The target was a Rieske domain-containing protein from Halomonadaceae, and the sequence shown may represent just one domain of it.

Target sequence: MHDAWRNYANAPQEGAIVCPSNVIQEGKSHCLEIINNDGSFPVIATRIEGAIYCYVNACPHQYLPLNYRSDSIISSDGSRLLCSAHGAAFDIKTGNCLTGAFDKLDAIPVFEDQEGNVCIG

The binding site combined β-strands, a short helical stretch and neighboring loops. The binder was a 125-residue nanobody, numbered here sequentially rather than by an antibody scheme.

Starting nanobody: QVQLQESGGGLVQPGGSLRLSCAASGFTVSRDNMSWVRQAPGEGREWVSYILGLSGGAYYADSVKGRFTIARDNVKNTLYLLMDSLKSDDTAVYYCARYVGYYSSSSSGKGYIVWGQGTQVTVSS

Here is the predicted structure of the unmutated complex.
């Protein structure tokens, strides 16, 4: 679902700042959090060919973080995100599960603002 | 009232060390995501380091990796930048920044950044 990320606990509003844009390095995945009044909202941000793809850091199988067992959650060819708990693989650009019939990752729409930050929206 | 005050800058020779401090009031540094950002004369702002509030995970620009360390002291409510092996290219005004997000339906919920006033670091032989 395009808006599934809104159903998570502590989901932020549009315009929330994820991080400075340069935190998200090309070809790498970053486990980050957005802090709001009531707690935190966990995200994974990956930069591929300059574009940022952002998902809720929750594997759809059991909703464990993708980095539950290891921070090594990107495949060697840079095309997939890997759940370290169960070995499921997801396409970085679409969030689709590639290793089974499981639901896809919950995408979060993001943009880079004029001040050099990544924001939800 | 949220305020950030940087200190600890000064003149140092290449290869030297400094510890910058960012004293915070009106919030708790261990709860919020924060950065150090620098601006050299005639240049735009350059992100230096970022720390996640809850997890404490730290990130660094490539130009400072291995030389700078971001840290915090919850008792003093202060963010630090420990700078070692300083180079002339590190000469800049250094700012700390606090990233504020909202979980509210009021008005957009747009996040914003609170900036300090800056402290000058000059690395000169």
């Amino acid at each position: 679902m395009h808006d599934a990320w809104r159903n998570y606990a502590n989901a932020p509003q549009e315009g929330a700042i994820v991080c400075p844009s340069n935190v998200i390095q090309e070809g790498k995945s970053h486990c980050l959090e957005i802090i709001n009044n009531d707690g935190s909202f966990p995200v994974i941000a990956t930069r591929i060919e300059g574009a940022i793809y952002c998902y809720v850091n929750a594997c759809p199988h059991q909703y464990l973080p993708l980095n539950y067992r290891s921070d090594s959650i990107i495949s060697s060819d840079g095309s997939r995100l890997l759940c370290s708990a169960h070995g499921a693989a997801f396409d970085i650009k679409t969030g689709n599960c590639l290793t089974g019939a499981f639901d896809k990752l919950d995408a979060i729409p993001v943009f880079e603002d004029q001040e050099g930050n990544v924001c939800i929206g | 009232q949220v305020q950030l005050q940087e200190s600890g800058g000064g003149l140092v020779q290449p290869g030297g060390s400094l510890r910058l401090s960012c004293a915070a009031s009106g919030f708790t540094v261990s709860r919020d995501n924060m950065s150090w950002v620098r601006q050299a004369p005639g240049e735009g702002r350059e992100w230096v380091s970022y720390i996640l509030g809850l997890s404490g995970g730290a990130y660094y620009a490539d130009s400072v990796k291995g030389r700078f360390t971001i840290a915090r002291d919850n008792v003093k409510n202060t963010l630090y930048l420990l700078m070692d092996s300083l180079k002339s290219d590190d000469t800049a005004v250094y700012y700390c920044a606090r990233y504020v997000g909202y979980y509210s339906s009021s008005s957009s919920g747009k996040g914003y950044i609170v900036w300090g006033q800056g402290t000058q670091v000059t690395v000169s032989s």

All structures and binding effects described here were computed, not measured in a laboratory. In the starting model, the nanobody's W47, Y50, L52 and Y59 covered a largely nonpolar patch around target P20, V23 and L32, while its N33, L54 and S55 hydrogen-bonded to target E33. Each mutant was made from, and compared with, the baseline: the best design up to that point.

## Mutant 1: S104I and S105I

The CDR3 mutations S104I and S105I were predicted to destabilize the complex severely. S104 had lacked a steady partner, and S105 had only grazed target Q13. The mutant could not be placed reliably on the target, which such sparse contacts did not explain. Two branched, nonpolar side chains may have distorted the loop.

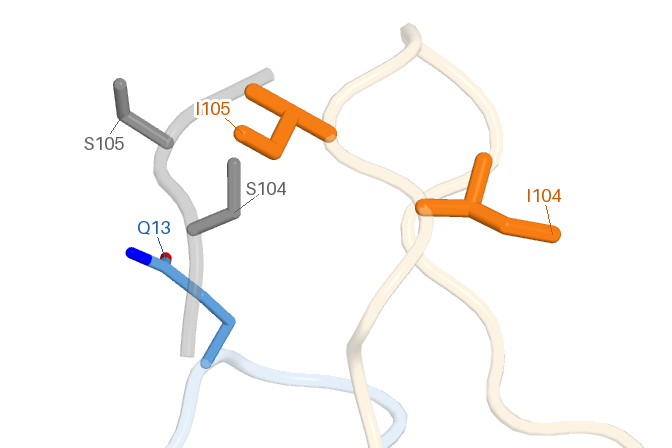
S104I and S105I near target Q13, with the mutant laid onto the earlier pose and old side chains in gray, new ones in orange and target residues in blue. Dashes in these pictures mark polar contacts in a single prediction; the text goes by what most predictions agree on, which may be fewer bonds.

## Mutant 2: S55K and Y102N

Pairing S55K in CDR2 with Y102N in CDR3 ranked far lower. The backbone of S55 had hydrogen-bonded to target E33, while Y102 had brushed target P12, Q13, N36 and N37. No dependable binding geometry emerged, and the two mutations' effects could not be separated.

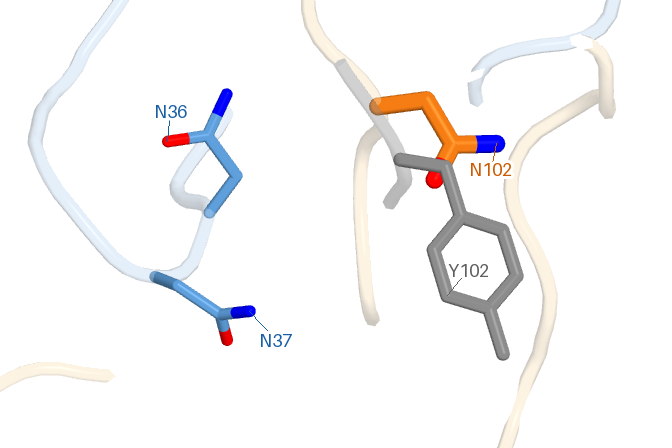
Y102N beside target N36 and N37.

## Mutant 3: I113W

I113W, in CDR3, was strongly disfavored by the calculation. Isoleucine had rested against target I17, a simple pairing of aliphatic side chains. With tryptophan, the nanobody's placement became uncertain, suggesting that this spot could not accommodate a broad, rigid ring.

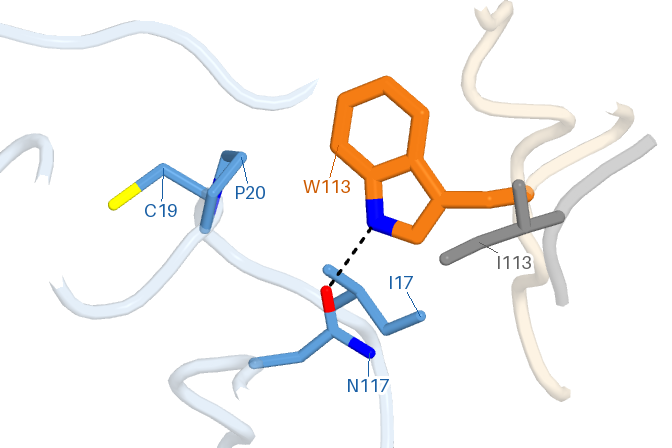
I113W with target I17, C19, P20 and N117.

## Mutant 4: Y103S

The CDR3 mutation Y103S ranked higher and replaced the starting design as the baseline. Tyrosine had skimmed target A11, P12 and N36 through D38 without engaging them firmly, whereas serine kept only a light contact with N37. Removing a bulky ring that contributed little may have let the loop settle more comfortably.

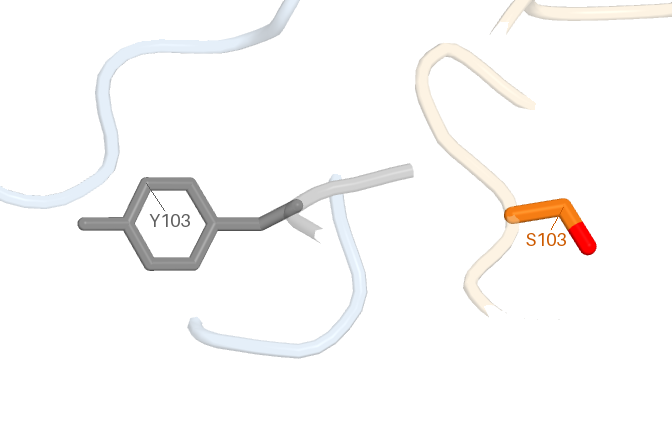
Y103S, with the old binder laid onto the new pose.

## Mutant 5: S104N

S104N, at the next CDR3 position, was predicted to be harmless but no improvement, and was not kept. Serine had made no lasting contact, while asparagine just reached target N36 and D38. Nearby, binder Y102 gained a hydrogen bond to the target's N10 backbone and packing against P12 and A16, without net benefit.

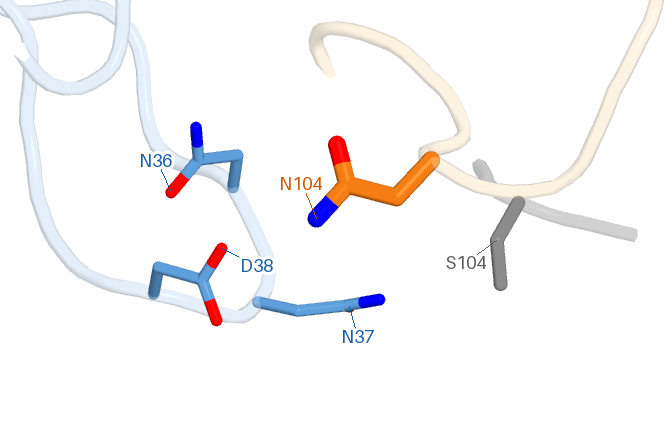
S104N near target N36, N37 and D38.

## Mutant 6: Y50W and L54H

The CDR2 pair Y50W and L54H ranked about level with the baseline, which stayed unchanged. Tryptophan still covered target C19, P20 and V23 but lost tyrosine's hydrogen bond to the V18 backbone. Histidine preserved the main-chain bond to target E33 and exchanged packing on I35 for S40.

Elsewhere, binder S106 gained a hydrogen bond to target Q13, and binder G101 lost one to target I35. These trades may have roughly cancelled.

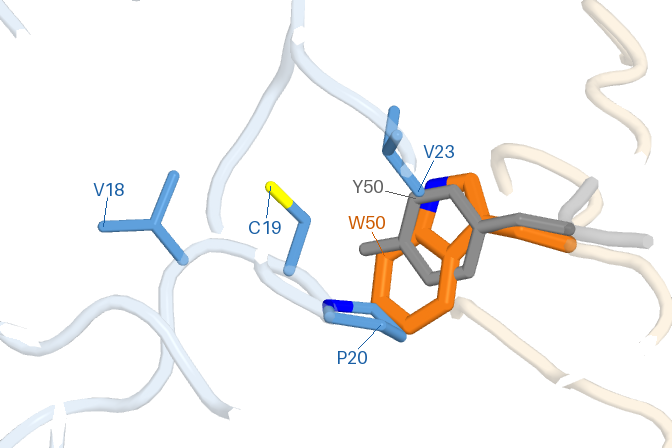
Y50W with target V18, C19, P20 and V23.

## Mutant 7: G57T and G109P

G57T in CDR2 and G109P in CDR3 together came out ahead in the prediction, and both were carried forward. Position 57 had no steady partner before or after. G109 had lightly touched target Q13 and E14, and proline brushed only Q13.

The backbones of binder S106 and S108 gained hydrogen bonds to target Q13, while binder G101 lost its bond to target I35. Proline restricts backbone rotation and may have organized the loop, although a contribution from threonine could not be excluded.

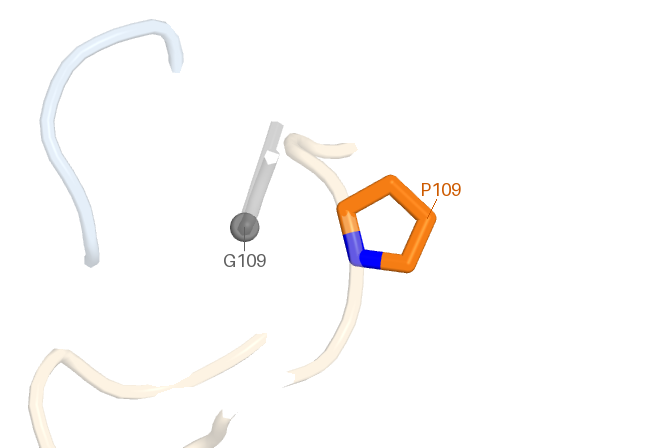
The nanobody's G109P mutation in close-up.

## Mutant 8: L52E and L54I

L52E with L54I, both in CDR2, was predicted to be very harmful. L52 had lain against target L32 and E33, and L54 against E33 and I35, with a backbone bond to E33. The mutant had no reliable docking arrangement. A carboxylate between a leucine and another glutamate was a plausible cause, though its effect was not isolated.

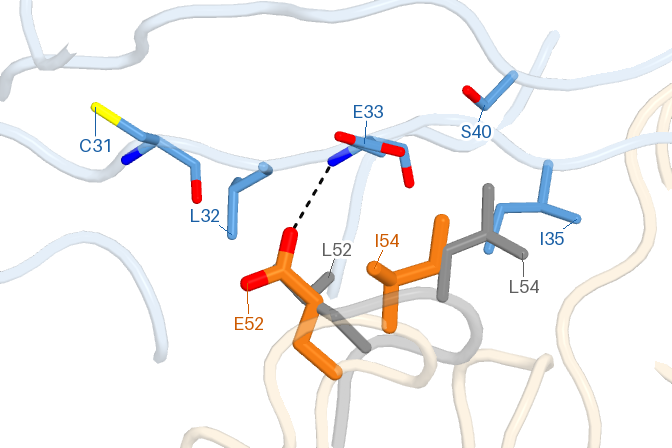
L52E and L54I with target C31, L32, E33, I35 and S40.

## Mutant 9: V100P and S107R

The CDR3 mutations V100P and S107R were predicted to stabilize the complex, and both entered the baseline. Valine had made no steady contact, whereas proline packed against target I17. S107 had merely grazed target Q13. Arginine stretched along target A11 and P12, hydrogen-bonded to the backbones of R6 and A9, and paired its own backbone with that of Q13.

Arginine's long stem and donor-rich tip probably suited this stretch of small nonpolar residues and accessible carbonyls, but the gain belonged to the pair. Other contacts shifted too: binder R31 gained a bond to the target's N37 backbone, while binder G101 and Y102 lost backbone bonds to target N37 and Q13, respectively.

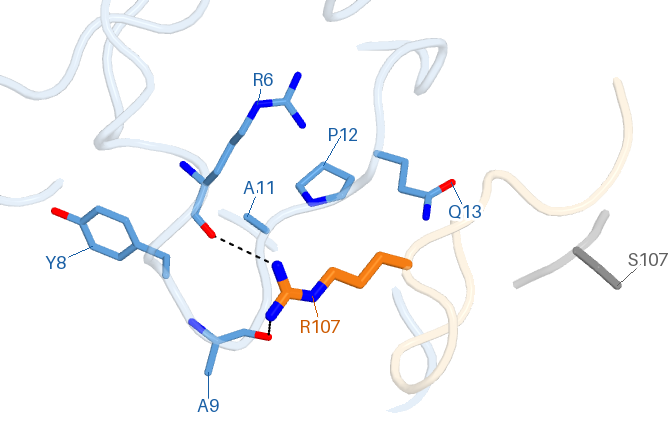
S107R with target R6, A9, A11, P12 and Q13, the old binder laid onto the new pose.

## Mutant 10: Y102K

Y102K, in CDR3, came out far behind in the prediction. By now, tyrosine was nestled among target N10, P12, I34, I35, N36 and F41, with hydrogen bonds to N36 and the backbones of N10 and I35. Lysine managed only a glancing contact with target N37, and binder R31 and S104 lost bonds to that residue. A flexible, charged chain apparently could not replace the ring that bridged two target segments.

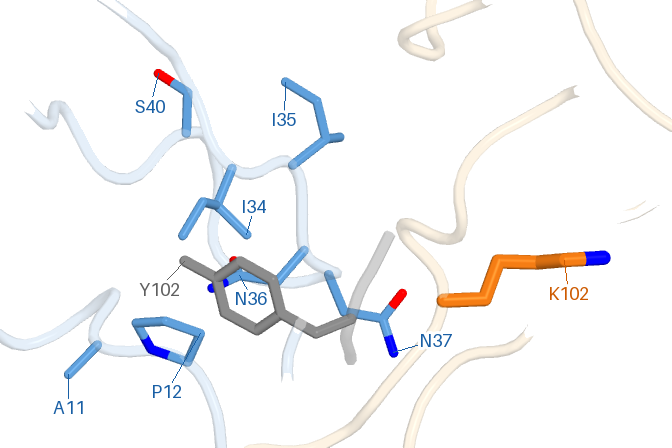
Y102K among target P12, I34, I35, N36 and N37.

## Mutant 11: N33S and P109R

N33S in CDR1 with P109R in CDR3 was heavily disfavored by the calculation. Binder N33 had hydrogen-bonded to the target's E33 backbone and leaned on I35, and the shorter serine did neither. P109 had come to rest on target G15 and A16, packing that arginine traded for a backbone bond to Q13. Lost reach, lost loop rigidity or both could have been responsible.

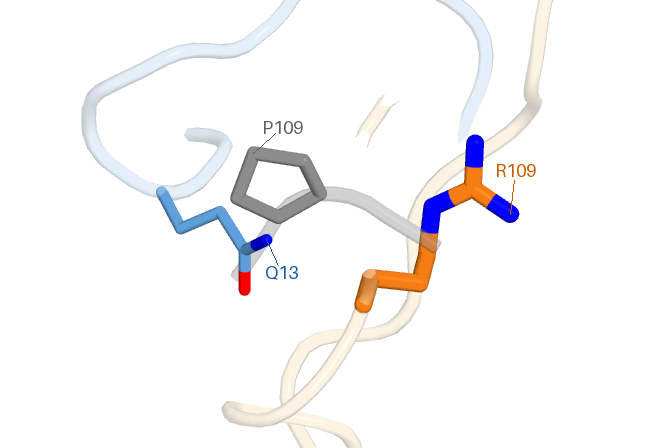
P109R near target Q13, with the old binder laid onto the new pose.

## Mutant 12: G101A and Y102L

The adjacent CDR3 mutations G101A and Y102L ranked much lower. Glycine had grazed target I35, and alanine made only faint contacts with A16 and I34 through N37. Leucine abandoned tyrosine's network for packing and a backbone bond at target Q13. Alongside Y102K, this suggested that neither length nor hydrophobicity could substitute for tyrosine, although alanine may have added to the loss.

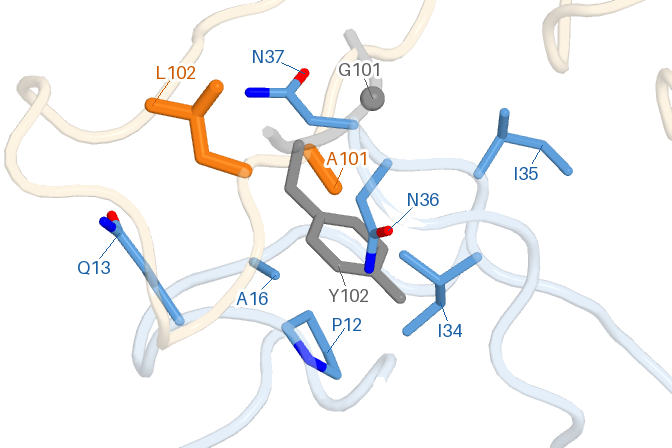
G101A and Y102L with target P12, Q13, A16 and I34 through N37.

## Mutant 13: N33G and S106K

N33G in CDR1 and S106K in CDR3 were predicted to destabilize the complex greatly. Glycine removed the side chain that had engaged target E33 and I35, and lysine replaced a serine whose backbone had bonded to target Q13. No trustworthy pose remained. The result fitted a need for asparagine at binder position 33, but that residue was never changed alone.

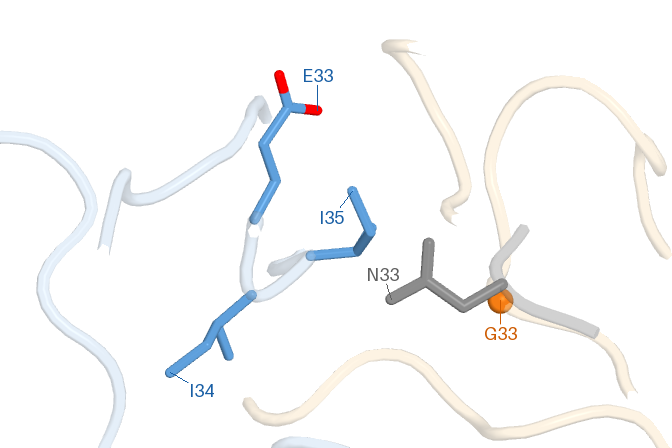
N33G opposite target E33, I34 and I35.

## Mutant 14: S103G

S103G, in CDR3, was predicted to be harmful. Both residues made only marginal contact with target N37, but binder Y102 lost its hydrogen bond and packing with target N10, and binder R31 lost its bond to target N37. Glycine may have loosened the loop. Serine thus seemed to offer a useful middle ground between tyrosine's bulk and glycine's flexibility.

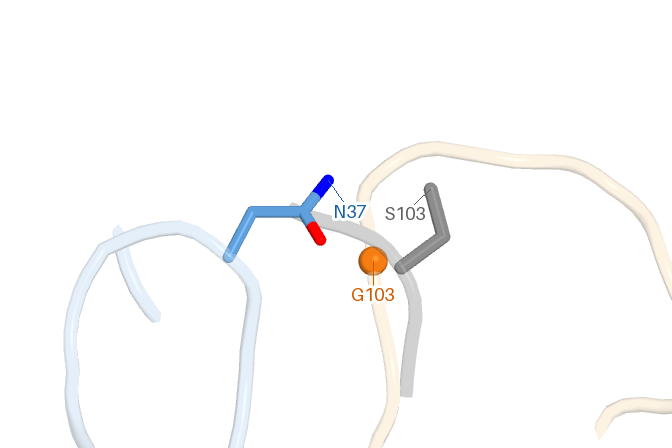
S103G beside target N37.

## Mutant 15: L52D and R107S

L52D in CDR2 combined with R107S in CDR3 came out far behind in the prediction. Aspartate put a negative charge where leucine had met target L32 and E33, while serine lacked arginine's reach toward target R6 and A9. The calculation found no convincing placement, and either mutation could have accounted for that.

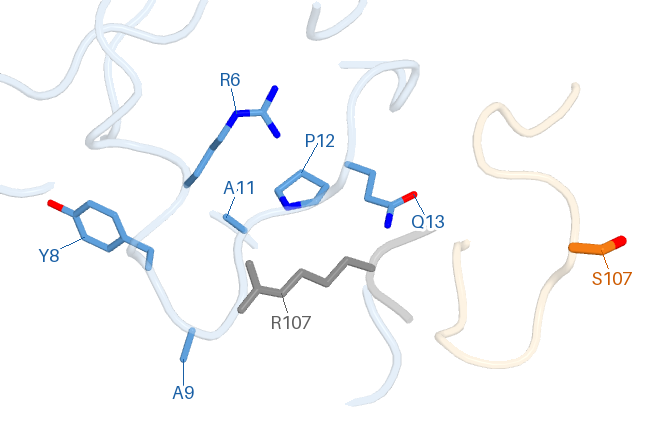
R107S with target R6, A9, A11, P12 and Q13, the mutant laid onto the earlier pose.

## Mutant 16: S55N and S104T

S55N in CDR2 with S104T in CDR3 ranked far lower. S55 had hydrogen-bonded to target E33 through both backbone and side chain, whereas asparagine hardly touched it. S104, initially idle, had by this stage formed hydrogen bonds with target N36, N37 and D38, but threonine only packed against N36. Both sites may have become too closely fitted for even a modestly larger side chain.

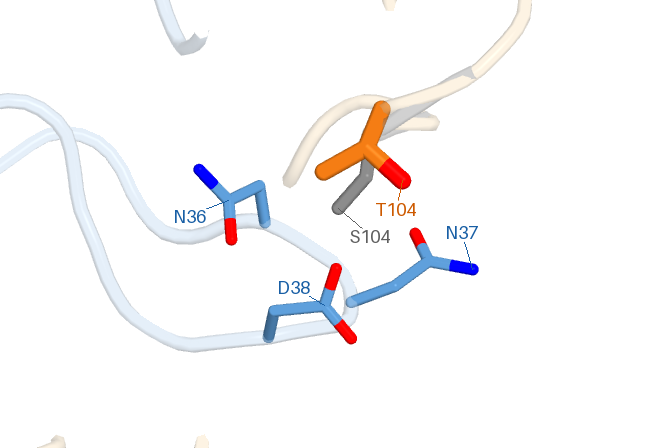
S104T with target N36, N37 and D38.

## The resulting design and the target's preferences

The best design was mutant 9, which carried G57T, V100P, Y103S, S107R and G109P. It ranked far higher than the starting nanobody, and its interface was predicted with confidence.

Final nanobody: QVQLQESGGGLVQPGGSLRLSCAASGFTVSRDNMSWVRQAPGEGREWVSYILGLSGTAYYADSVKGRFTIARDNVKNTLYLLMDSLKSDDTAVYYCARYPGYSSSSRSPKGYIVWGQGTQVTVSS

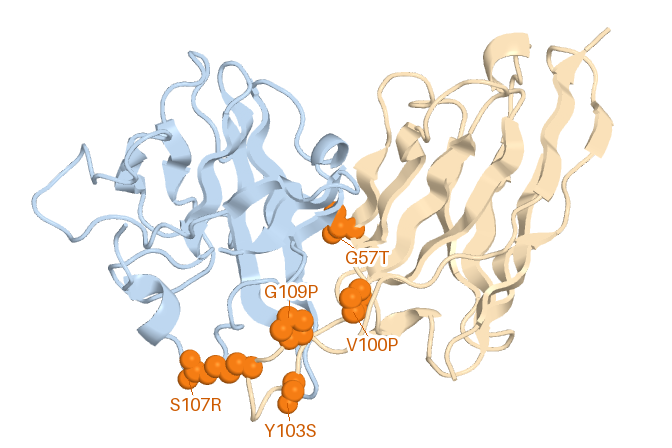
The whole final complex, with the target pale blue, the binder pale orange and side chains that differ from the start as orange spheres.

The predictions favored aromatic and aliphatic cover from binder W47, Y50, L52 and Y59 over target P20, V23 and L32, with compact nonpolar residues at 100 and 113 against target I17. Around target E33, they favored hydrogen bonds from asparagine at 33, serine at 55 and the backbone of 54. Tryptophan at 50 with histidine at 54 was tolerated.

In CDR3, the favored arrangement had tyrosine at 102 bridging two target segments, arginine at 107 reaching the target's backbone, serines at 103 and 104, and prolines at 100 and 109. Asparagine at 104 was neutral in an earlier baseline.

The clearest choices to avoid, each disfavored alone, were lysine at 102, tryptophan at 113, and glycine or tyrosine at 103. Paired mutations argued, less conclusively, against acidic residues at 52, shorter side chains at 33, larger ones at 55 and β-branched ones at 104.